A tryptophan sits on a strand of DsrB, a small protein from Enterobacteriaceae, among hydrophobic side chains and a few acidic ones. That patch is the site addressed here by an antibody Fv.

Target sequence: MKVNDRVTVKTDGGPRRPGVVLAVEEFSEGTMYLVSLEDYPLGIWFFNESGHQDGIFVEKAEQD

Starting design: VH: EVQLVESGGGLVQPGGSLRLSCAASGFRSKANFVHWVRQAPGKGLEWVAYILTVTGTSDYADSVKGRFTISADTSKNTAYLQMNSLRAEDTAVYYCARTGPTRRRPGYNFLAYWGQGTLVTVSS VL: DIQMTQSPSSLSASVGDRVTITCRASQDIDTQLAWYQQKPGKAPKLLIYSASNLESGVPSRFSGSGSGTDFTLTISSLQPEDFATYYCQQQARTPLTFGQGTKVEIK

Modelled complex:
Amino acid sequence: MKVNDRVTVKTDGGPRRPGVVLAVEEFSEGTMYLVSLEDYPLGIWFFNESGHQDGIFVEKAEQD
Amino acid sequence: EVQLVESGGGLVQPGGSLRLSCAASGFRSKANFVHWVRQAPGKGLEWVAYILTVTGTSDYADSVKGRFTISADTSKNTAYLQMNSLRAEDTAVYYCARTGPTRRRPGYNFLAYWGQGTLVTVSS
Amino acid sequence: DIQMTQSPSSLSASVGDRVTITCRASQDIDTQLAWYQQKPGKAPKLLIYSASNLESGVPSRFSGSGSGTDFTLTISSLQPEDFATYYCQQQARTPLTFGQGTKVEIK
């Protein structure tokens, strides 16, 4: 996933929310994303842990 | 061993200019929000501005819009606050602060790392 | 702009007392609130993030609660090192406003 990708994010237990990636940074343990939401245009940081399905917060939104 | 160090404070006359620097060391992340927060003598904290270092996206408090400009040089891991048209009410200790890392939950714009501040005095 | 109102503006307490400080937002900020402690001559220190989460290295006597517009910082048993000024800050949208502060003094 890269800057300007449309994504969905897992927040505090509600349904997944749509957002847009503002920044990406890679680490050995995973990838950090800054994601803009409609009601949080500044963005919220999410961390997708490598190799851990339960640690995936950000997924690409598909609009085929 | 994370450290933020402000510099550039001093005494300046009204209408004058100063440039503050915020040098960061020991951070793994290059993508971060850098904030300036000021505190007038005997008063509370006032948020001034932020910059998202990798895109240059920024915003300002209304009290400083048009007079202050925040910028970043990611190659030097340093953010700047250019302060123009200074007024007596801009007298304060200026802190830089950065957001912290987040893991396994959403990370909001909380200010986990702070410098020790630099004093700006605007006086005739 | 979102205004943050702290209550009380100051309080006096004895070591061992339970201390409660409140913060109210003028608009719904969900859980996007932080609490900071500041001692004279020092930079603020983050205590609580996302309304209820304890920052690493912060003693467990500190706790935060609330969502929406009403938030509380609690010190379960006040210690001598807890005499300081406490600030809330909303983090939902710019300007990222602070409360006016609550000074906690020794009785």
């Amino acid at each position: 996933m890269k800057v300007n990708d449309r994504v969905t994010v897992k927040t505090d237990g509600g349904p997944r929310r749509p957002g847009v990636v503002l920044a990406v940074e890679e680490f050995s343990e995973g990838t950090m994303y800054l994601v803009s939401l409609e009601d949080y245009p500044l963005g919220i940081w999410f961390f997708n842990e490598s190799g851990h399905q339960d640690g995936i917060f950000v997924e690409k939104a598909e609009q085929d | 061993e994370v450290q933020l160090v402000e510099s550039g404070g001093g005494l300046v006359q009204p209408g004058g200019s100063l440039r503050l620097s915020c040098a960061a060391s020991g951070f793994r992340s290059k993508a971060n929000f850098v904030h300036w927060v000021r505190q007038a003598p005997g008063k509370g904290l006032e948020w001034v501005a932020y910059i998202l270092t990798v895109t240059g996206t920024s915003d300002y408090a209304d009290s400083v819009k048009g007079r202050f400009t925040i910028s970043a040089d990611t190659s030097k891991n340093t953010a700047y606050l250019q302060m123009n048209s200074l007024r007596a009410e801009d007298t304060a200790v200026y802190y830089c602060a950065r957001t912290g890392p987040t893991r396994r939950r959403p990370g909001y714009n909380f200010l986990a790392y702070w410098g020790q501040g630099t004093l700006v005095t605007v006086s005739s | 702009d979102i205004q943050m109102t702290q209550s009380p503006s100051s309080l006096s307490a004895s070591v061992g007392d339970r201390v409660t400080i409140t913060c109210r937002a003028s608009q719904d900020i969900d859980t996007q609130l932080a609490w900071y402690q500041q001692k004279p001559g020092k930079a603020p220190k983050l205590l609580i993030y996302s309304a209820s989460n304890l920052e690493s290295g912060v003693p467990s006597r500190f706790s935060g609660s609330g969502s929406g517009t009403d938030f509380t910082l609690t010190i379960s048993s006040l210690q001598p090192e807890d005499f300081a000024t406490y600030y809330c800050q909303q983090q939902a949208r710019t300007p990222l406003t602070f409360g006016q502060g609550t000074k906690v003094e020794i009785k």

All structures and effects on binding described here come from computer prediction, and none from a laboratory experiment.

Numbering runs sequentially along each chain. Antibody residues carry VH or VL, while those without a chain label, such as that tryptophan, W45, belong to DsrB. Each variant is made from and compared with the reference, the best design so far, initially the starting design.

## Variant 1

What happens when VH Y50Q in CDR-H2 joins VH R104M and VH Y108I in CDR-H3?

Prediction: Together they are expected to impair binding. In the reference, VH Y50 rests on L42, VH Y108 lies against I44, and VH R104 forms a salt bridge with E49. The variant cannot be placed reliably, so its contacts are unknown. Losing both rings and a charge may cost too much, but no single change can be blamed.

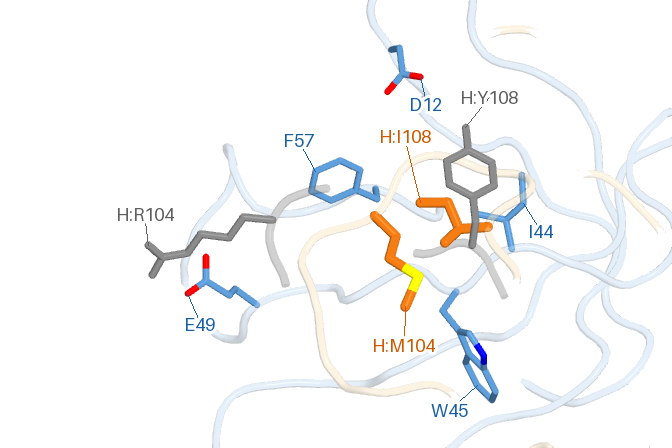
VH R104M and VH Y108I near I44, W45 and E49, with the variant overlaid on the reference pose (old side chains gray, new ones orange, target residues blue). Only one of the repeated predictions is pictured each time, with dashes for its possible hydrogen bonds; the text counts only contacts that most of the models share.

## Variant 2

How do VH N32I in CDR-H1 and VL L96M in CDR-L3 affect binding?

Prediction: Binding is predicted to stay about the same. VH position 32 only grazes W45 with either side chain. VL L96 sits against L42, which methionine merely brushes, although it keeps the position hydrophobic. The reference stands.

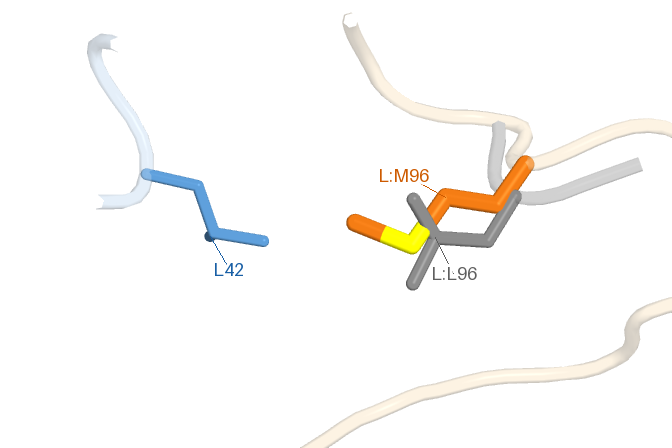
VL L96M beside L42.

## Variant 3

What if VL L96M is paired with VH G107P in CDR-H3?

Prediction: The pair is predicted to impair binding. The backbone of VH G107 hydrogen-bonds to that of W45 in the reference, while the variant has no dependable pose. Proline lacks an amide hydrogen and restricts backbone shape, so it could disrupt this pairing. It is the likelier cause, since VL L96M was tolerated in variant 2.

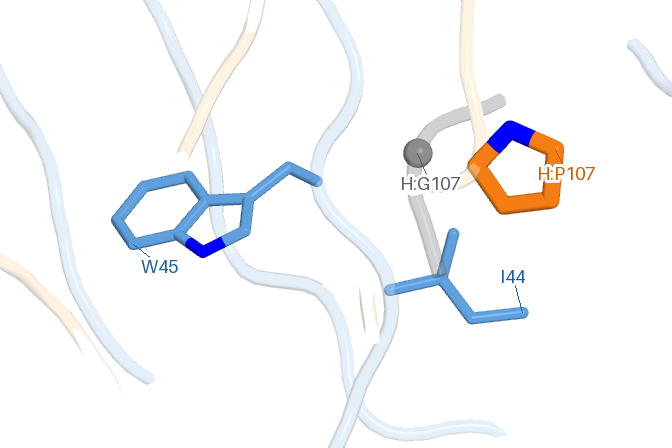
VH G107P with I44 and W45.

## Variant 4

What follows from VH L52S in CDR-H2 with VH T99L and VH R104M in CDR-H3?

Prediction: This set is computed to impair binding. In the reference, VH L52 meets L34, VH T99 skims W45, and VH R104 pairs with E49. The variant's placement is uncertain. A small polar serine would cover L34 poorly, but the other changes may contribute too.

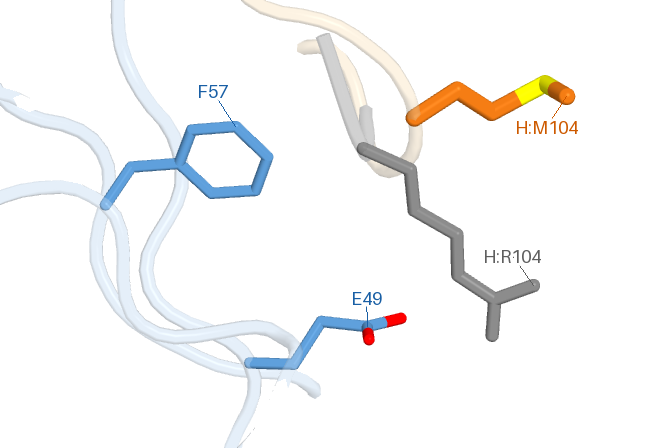
VH R104M near E49 and F57.

## Variant 5

What does VH R103L in CDR-H3 do alone?

Prediction: Little change in binding is expected. Leucine lies against F47 as arginine did, suggesting that this contact needs hydrocarbon more than charge. Nearby, VH R105 gains contact with F57, while VH R104 loses its salt bridge to E49 and VH P106 leaves T11. The change is not kept.

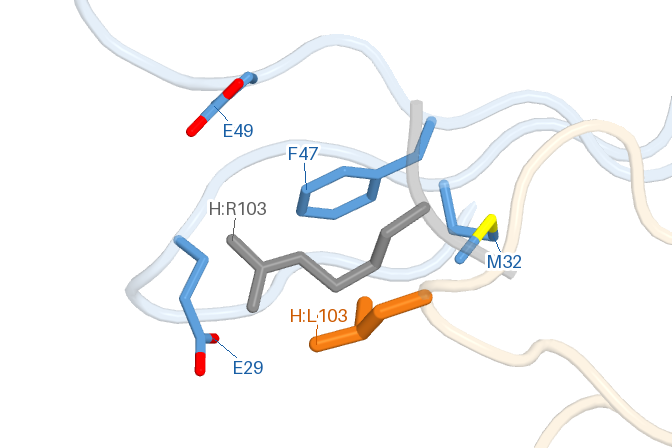
VH R103L with E29, M32, F47 and E49.

## Variant 6

How does the design respond to VH S29A, VH G100P and VL D30G, in CDR-H1, CDR-H3 and CDR-L1 respectively?

Prediction: Modelled binding is essentially unchanged. VH A29 still touches E25 but cannot make serine's hydrogen bond, and VL G30 gives up the hydrogen bond to Y40. VH P100 just reaches W45, where glycine had no lasting contact, and VH P106 loses T11 and F46. Neither hydrogen bond seems essential here. The reference remains.

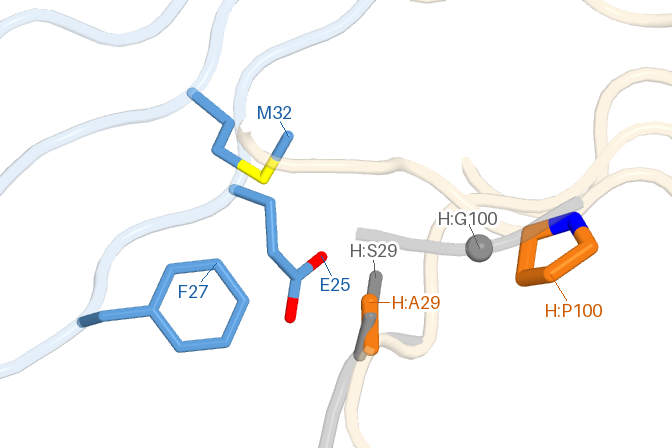
VH S29A and VH G100P, with E25, F27 and M32.

## Variant 7

What is the effect of VH S29L by itself?

Prediction: Leucine here is predicted to impair binding. It removes serine's hydrogen bond to E25, and no trustworthy pose emerges. Because alanine also gave up that bond in variant 6, bulk is the more plausible problem: a large hydrophobic group may crowd the acidic E25.

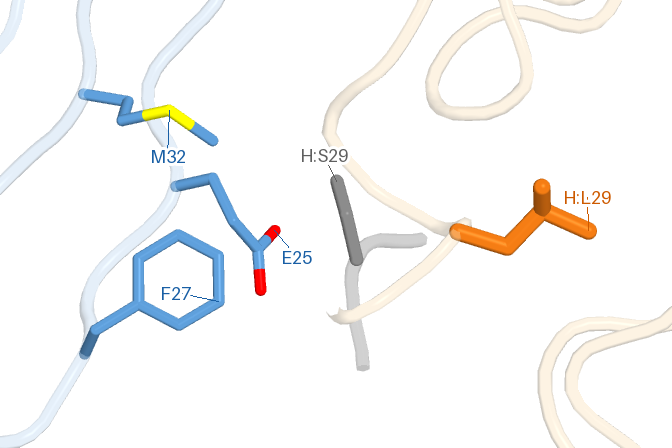
VH S29L near E25, F27 and M32.

## Variant 8

What comes of combining VH F33I in CDR-H1 with VH R104G and VH R105L in CDR-H3?

Prediction: The combination is expected to impair binding. VH F33 originally spans L34, L42 and W45, VH R104 pairs with E49, and VH R105 lightly touches W45 and F57. The variant's position is unresolved. Isoleucine may fill the hydrophobic patch less well than a flat ring, though losing the arginines could also matter.

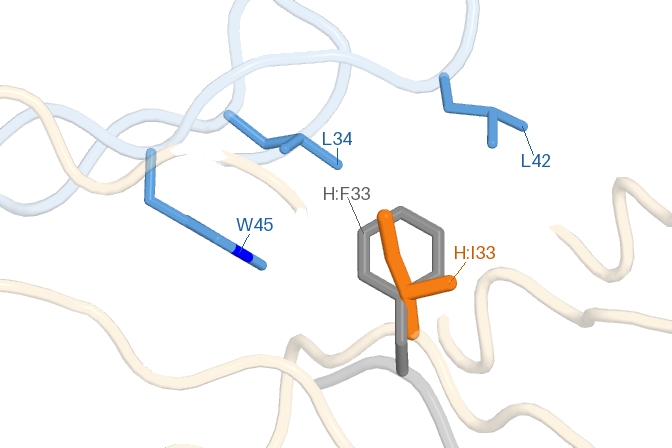
VH F33I facing L34, L42 and W45.

## Variant 9

How does VH R104D fare alongside VL Q32L in CDR-L1?

Prediction: Binding is computed to hold roughly steady. Aspartate loses the salt bridge to E49 and finds no stable partner, while VH P106 leaves T11. VL L32 leans on Y40 as glutamine did. Tolerance of this charge reversal suggests that the salt bridge contributes little. Neither change is kept.

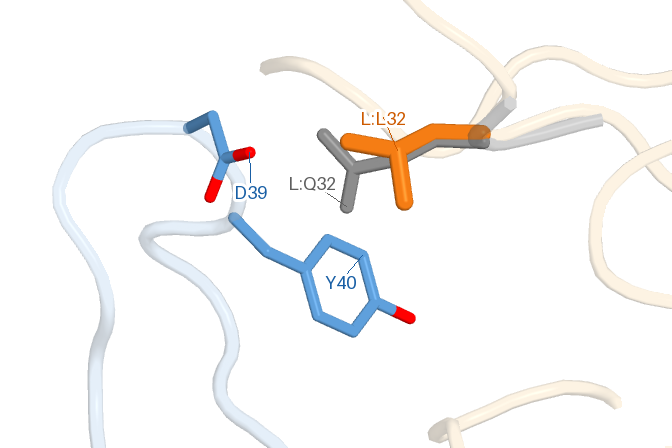
VL Q32L beside D39 and Y40, with the reference overlaid on the variant's pose.

## Variant 10

What do VH R103L and VH R104Y do together with VL A92I in CDR-L3?

Prediction: These changes are predicted to improve binding. VH L103 keeps the contact with F47 and adds F27. VH Y104 trades the salt bridge for a ring lying against E29, F47 and E49. VL I92 reaches P41, whereas alanine only grazed Y40. VH P106 loses T11.

Broader coverage of nonpolar surface plausibly explains the gain. VH R103L was neutral alone, but the individual shares cannot be separated. All three changes enter the new reference.

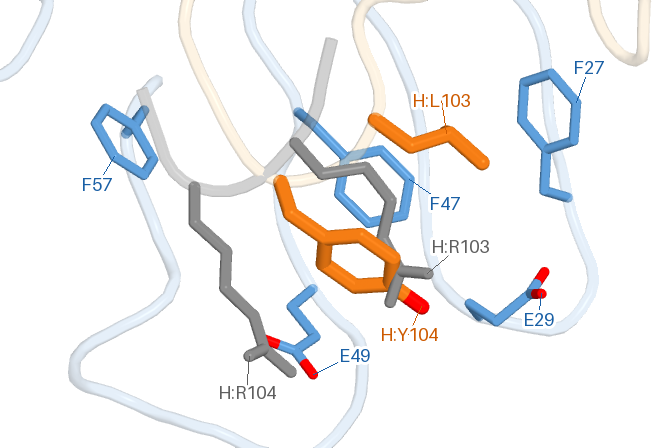
VH R103L and VH R104Y with F27, E29, F47 and E49.

## Variant 11

What happens with VH K30R in CDR-H1 plus VL L96R?

Prediction: They are predicted to impair binding severely. In the reference, VH K30 meets E25 through a backbone hydrogen bond, which arginine could in principle retain, and VL L96 touches L42. The variant cannot be positioned with confidence. A charge forced against hydrophobic L42 is the likelier culprit, though it is not tested alone.

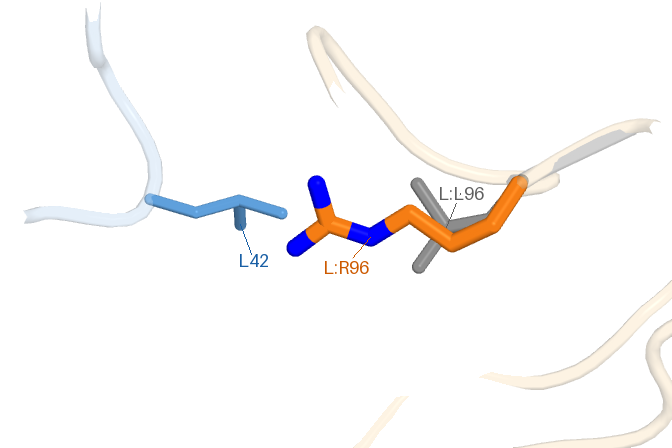
VL L96R beside L42, with the variant overlaid on the reference pose.

## Variant 12

What does the single change VH F33Y do?

Prediction: It is expected to improve binding. In the current reference, phenylalanine rests on L34. Tyrosine keeps that contact, also lies against L42, and hydrogen-bonds to the L42 backbone. The added hydroxyl probably anchors the ring while preserving its hydrophobic fit. This variant becomes the reference.

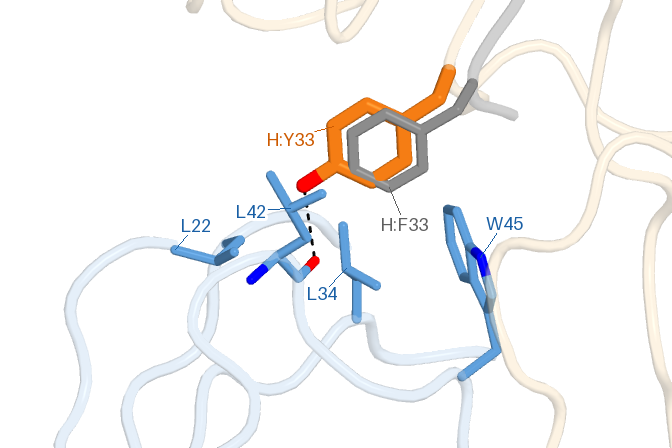
VH F33Y among L22, L34, L42 and W45.

## Variant 13

How does VH S29A behave with VH N109D in CDR-H3?

Prediction: The pair is computed to impair binding sharply. VH N109 hydrogen-bonds to W45 and the G43 backbone, whereas aspartate holds no consistent contact. VH Y104 also loses E29, F47 and E49, and VH A29 touches E25 without a hydrogen bond. Aspartate lacks asparagine's donor group and adds a charge, which may unseat CDR-H3, although VH S29A could share the cost.

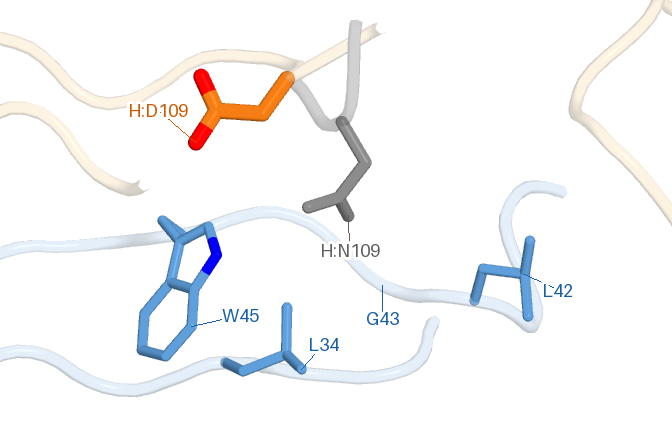
VH N109D near L42, G43 and W45.

## Variant 14

What if VH S29A is combined with VL Q32L?

Prediction: This pairing is predicted to impair binding. VH A29 again exchanges the hydrogen bond to E25 for simple contact, VL L32 stays against Y40, and VH P106 loses F57. Each change appeared earlier in a neutral variant, and the contacts do not clearly explain the difference.

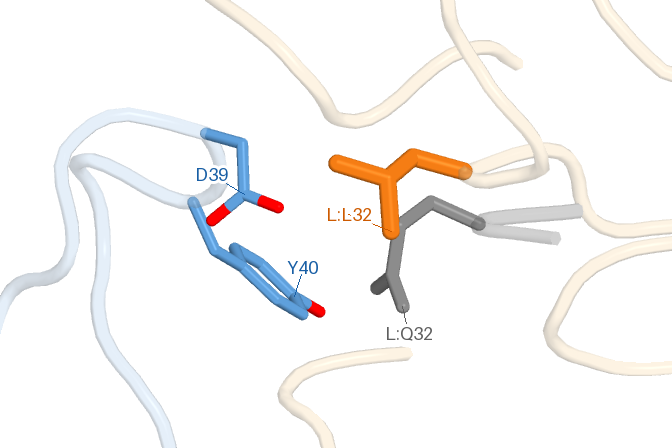
VL Q32L next to D39 and Y40.

## Variant 15

What results from VH L103Q alone?

Prediction: Glutamine is expected to impair binding. Leucine nestles among F27, M32 and F47 in this reference, while glutamine only skims M32. VH Y104 gains a hydrogen bond to E29 but loses E49, and VH P106 leaves F57. The hydrophobic cluster seems to need more nonpolar surface than glutamine offers.

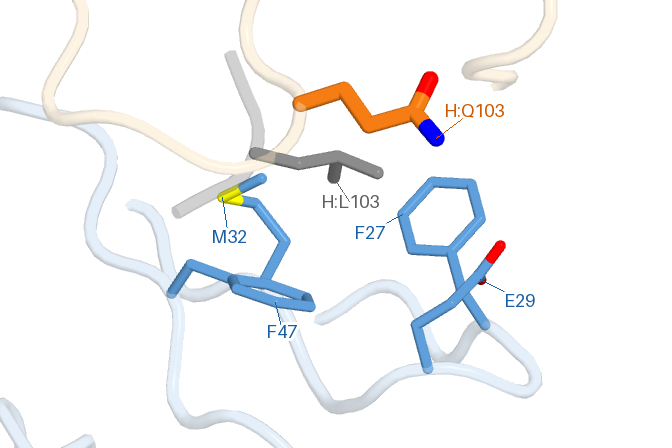
VH L103Q with F27, E29, M32 and F47.

## Variant 16

What do VH S29A and VH G107S do together?

Prediction: They are predicted to improve binding. VH S107 preserves glycine's backbone hydrogen bond with W45 and adds close contact with that residue. VH A29 loses the hydrogen bond to E25 and only brushes E25 and F27. Given the earlier results with VH S29A, the new serine is the likelier source of the gain, but it is never tested alone. Both changes are kept.

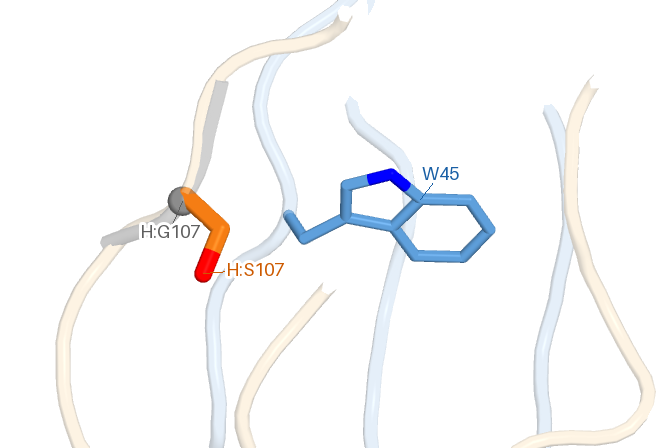
VH G107S beside W45.

## The resulting design

Variant 16 is the best overall, carrying VH S29A, VH F33Y, VH R103L, VH R104Y, VH G107S and VL A92I. It is predicted to bind far better than the starting design, with moderate confidence in the modelled interface.

Final sequence: VH: EVQLVESGGGLVQPGGSLRLSCAASGFRAKANYVHWVRQAPGKGLEWVAYILTVTGTSDYADSVKGRFTISADTSKNTAYLQMNSLRAEDTAVYYCARTGPTLYRPSYNFLAYWGQGTLVTVSS VL: DIQMTQSPSSLSASVGDRVTITCRASQDIDTQLAWYQQKPGKAPKLLIYSASNLESGVPSRFSGSGSGTDFTLTISSLQPEDFATYYCQQQIRTPLTFGQGTKVEIK

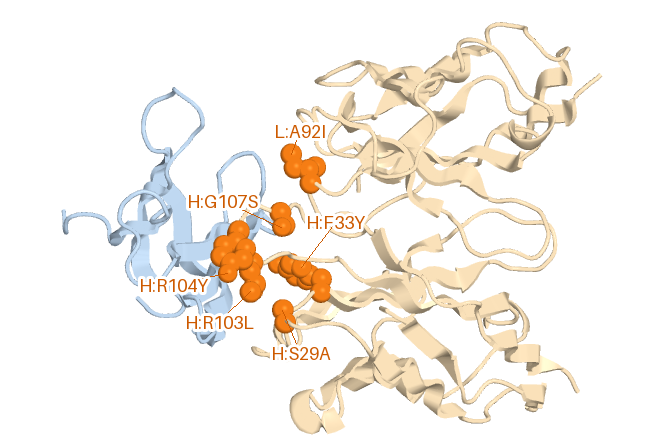
The final complex, with DsrB pale blue, the antibody pale orange and the side chains that differ from the start as orange spheres.

## What DsrB asks of a binder

Around W45, the predictions favor a small residue at VH 107 that can pair backbone to backbone, and asparagine at VH 109 to hydrogen-bond with G43 and W45. At L34 and L42 they favor tyrosine at VH 33, the only improvement isolated to one change, flanked by VH Y50, VH L52 and VL L96.

The F27, M32 and F47 cluster suits leucine at VH 103, with an aromatic VH Y104 alongside. VH Y108 and VL Q32 cover Y40, and VL I92 meets P41. At the acidic edge, VH R28 pairs with E29, and the backbones of VH K30 and VH A31 hold E25, though these bonds are not tested individually.

The predictions argue against a bulky residue at VH 29 and glutamine at VH 103. On the weaker evidence of combined changes, they also disfavor proline at VH 107, aspartate at VH 109, arginine at VL 96, and removing the rings that face L34, L42 and I44.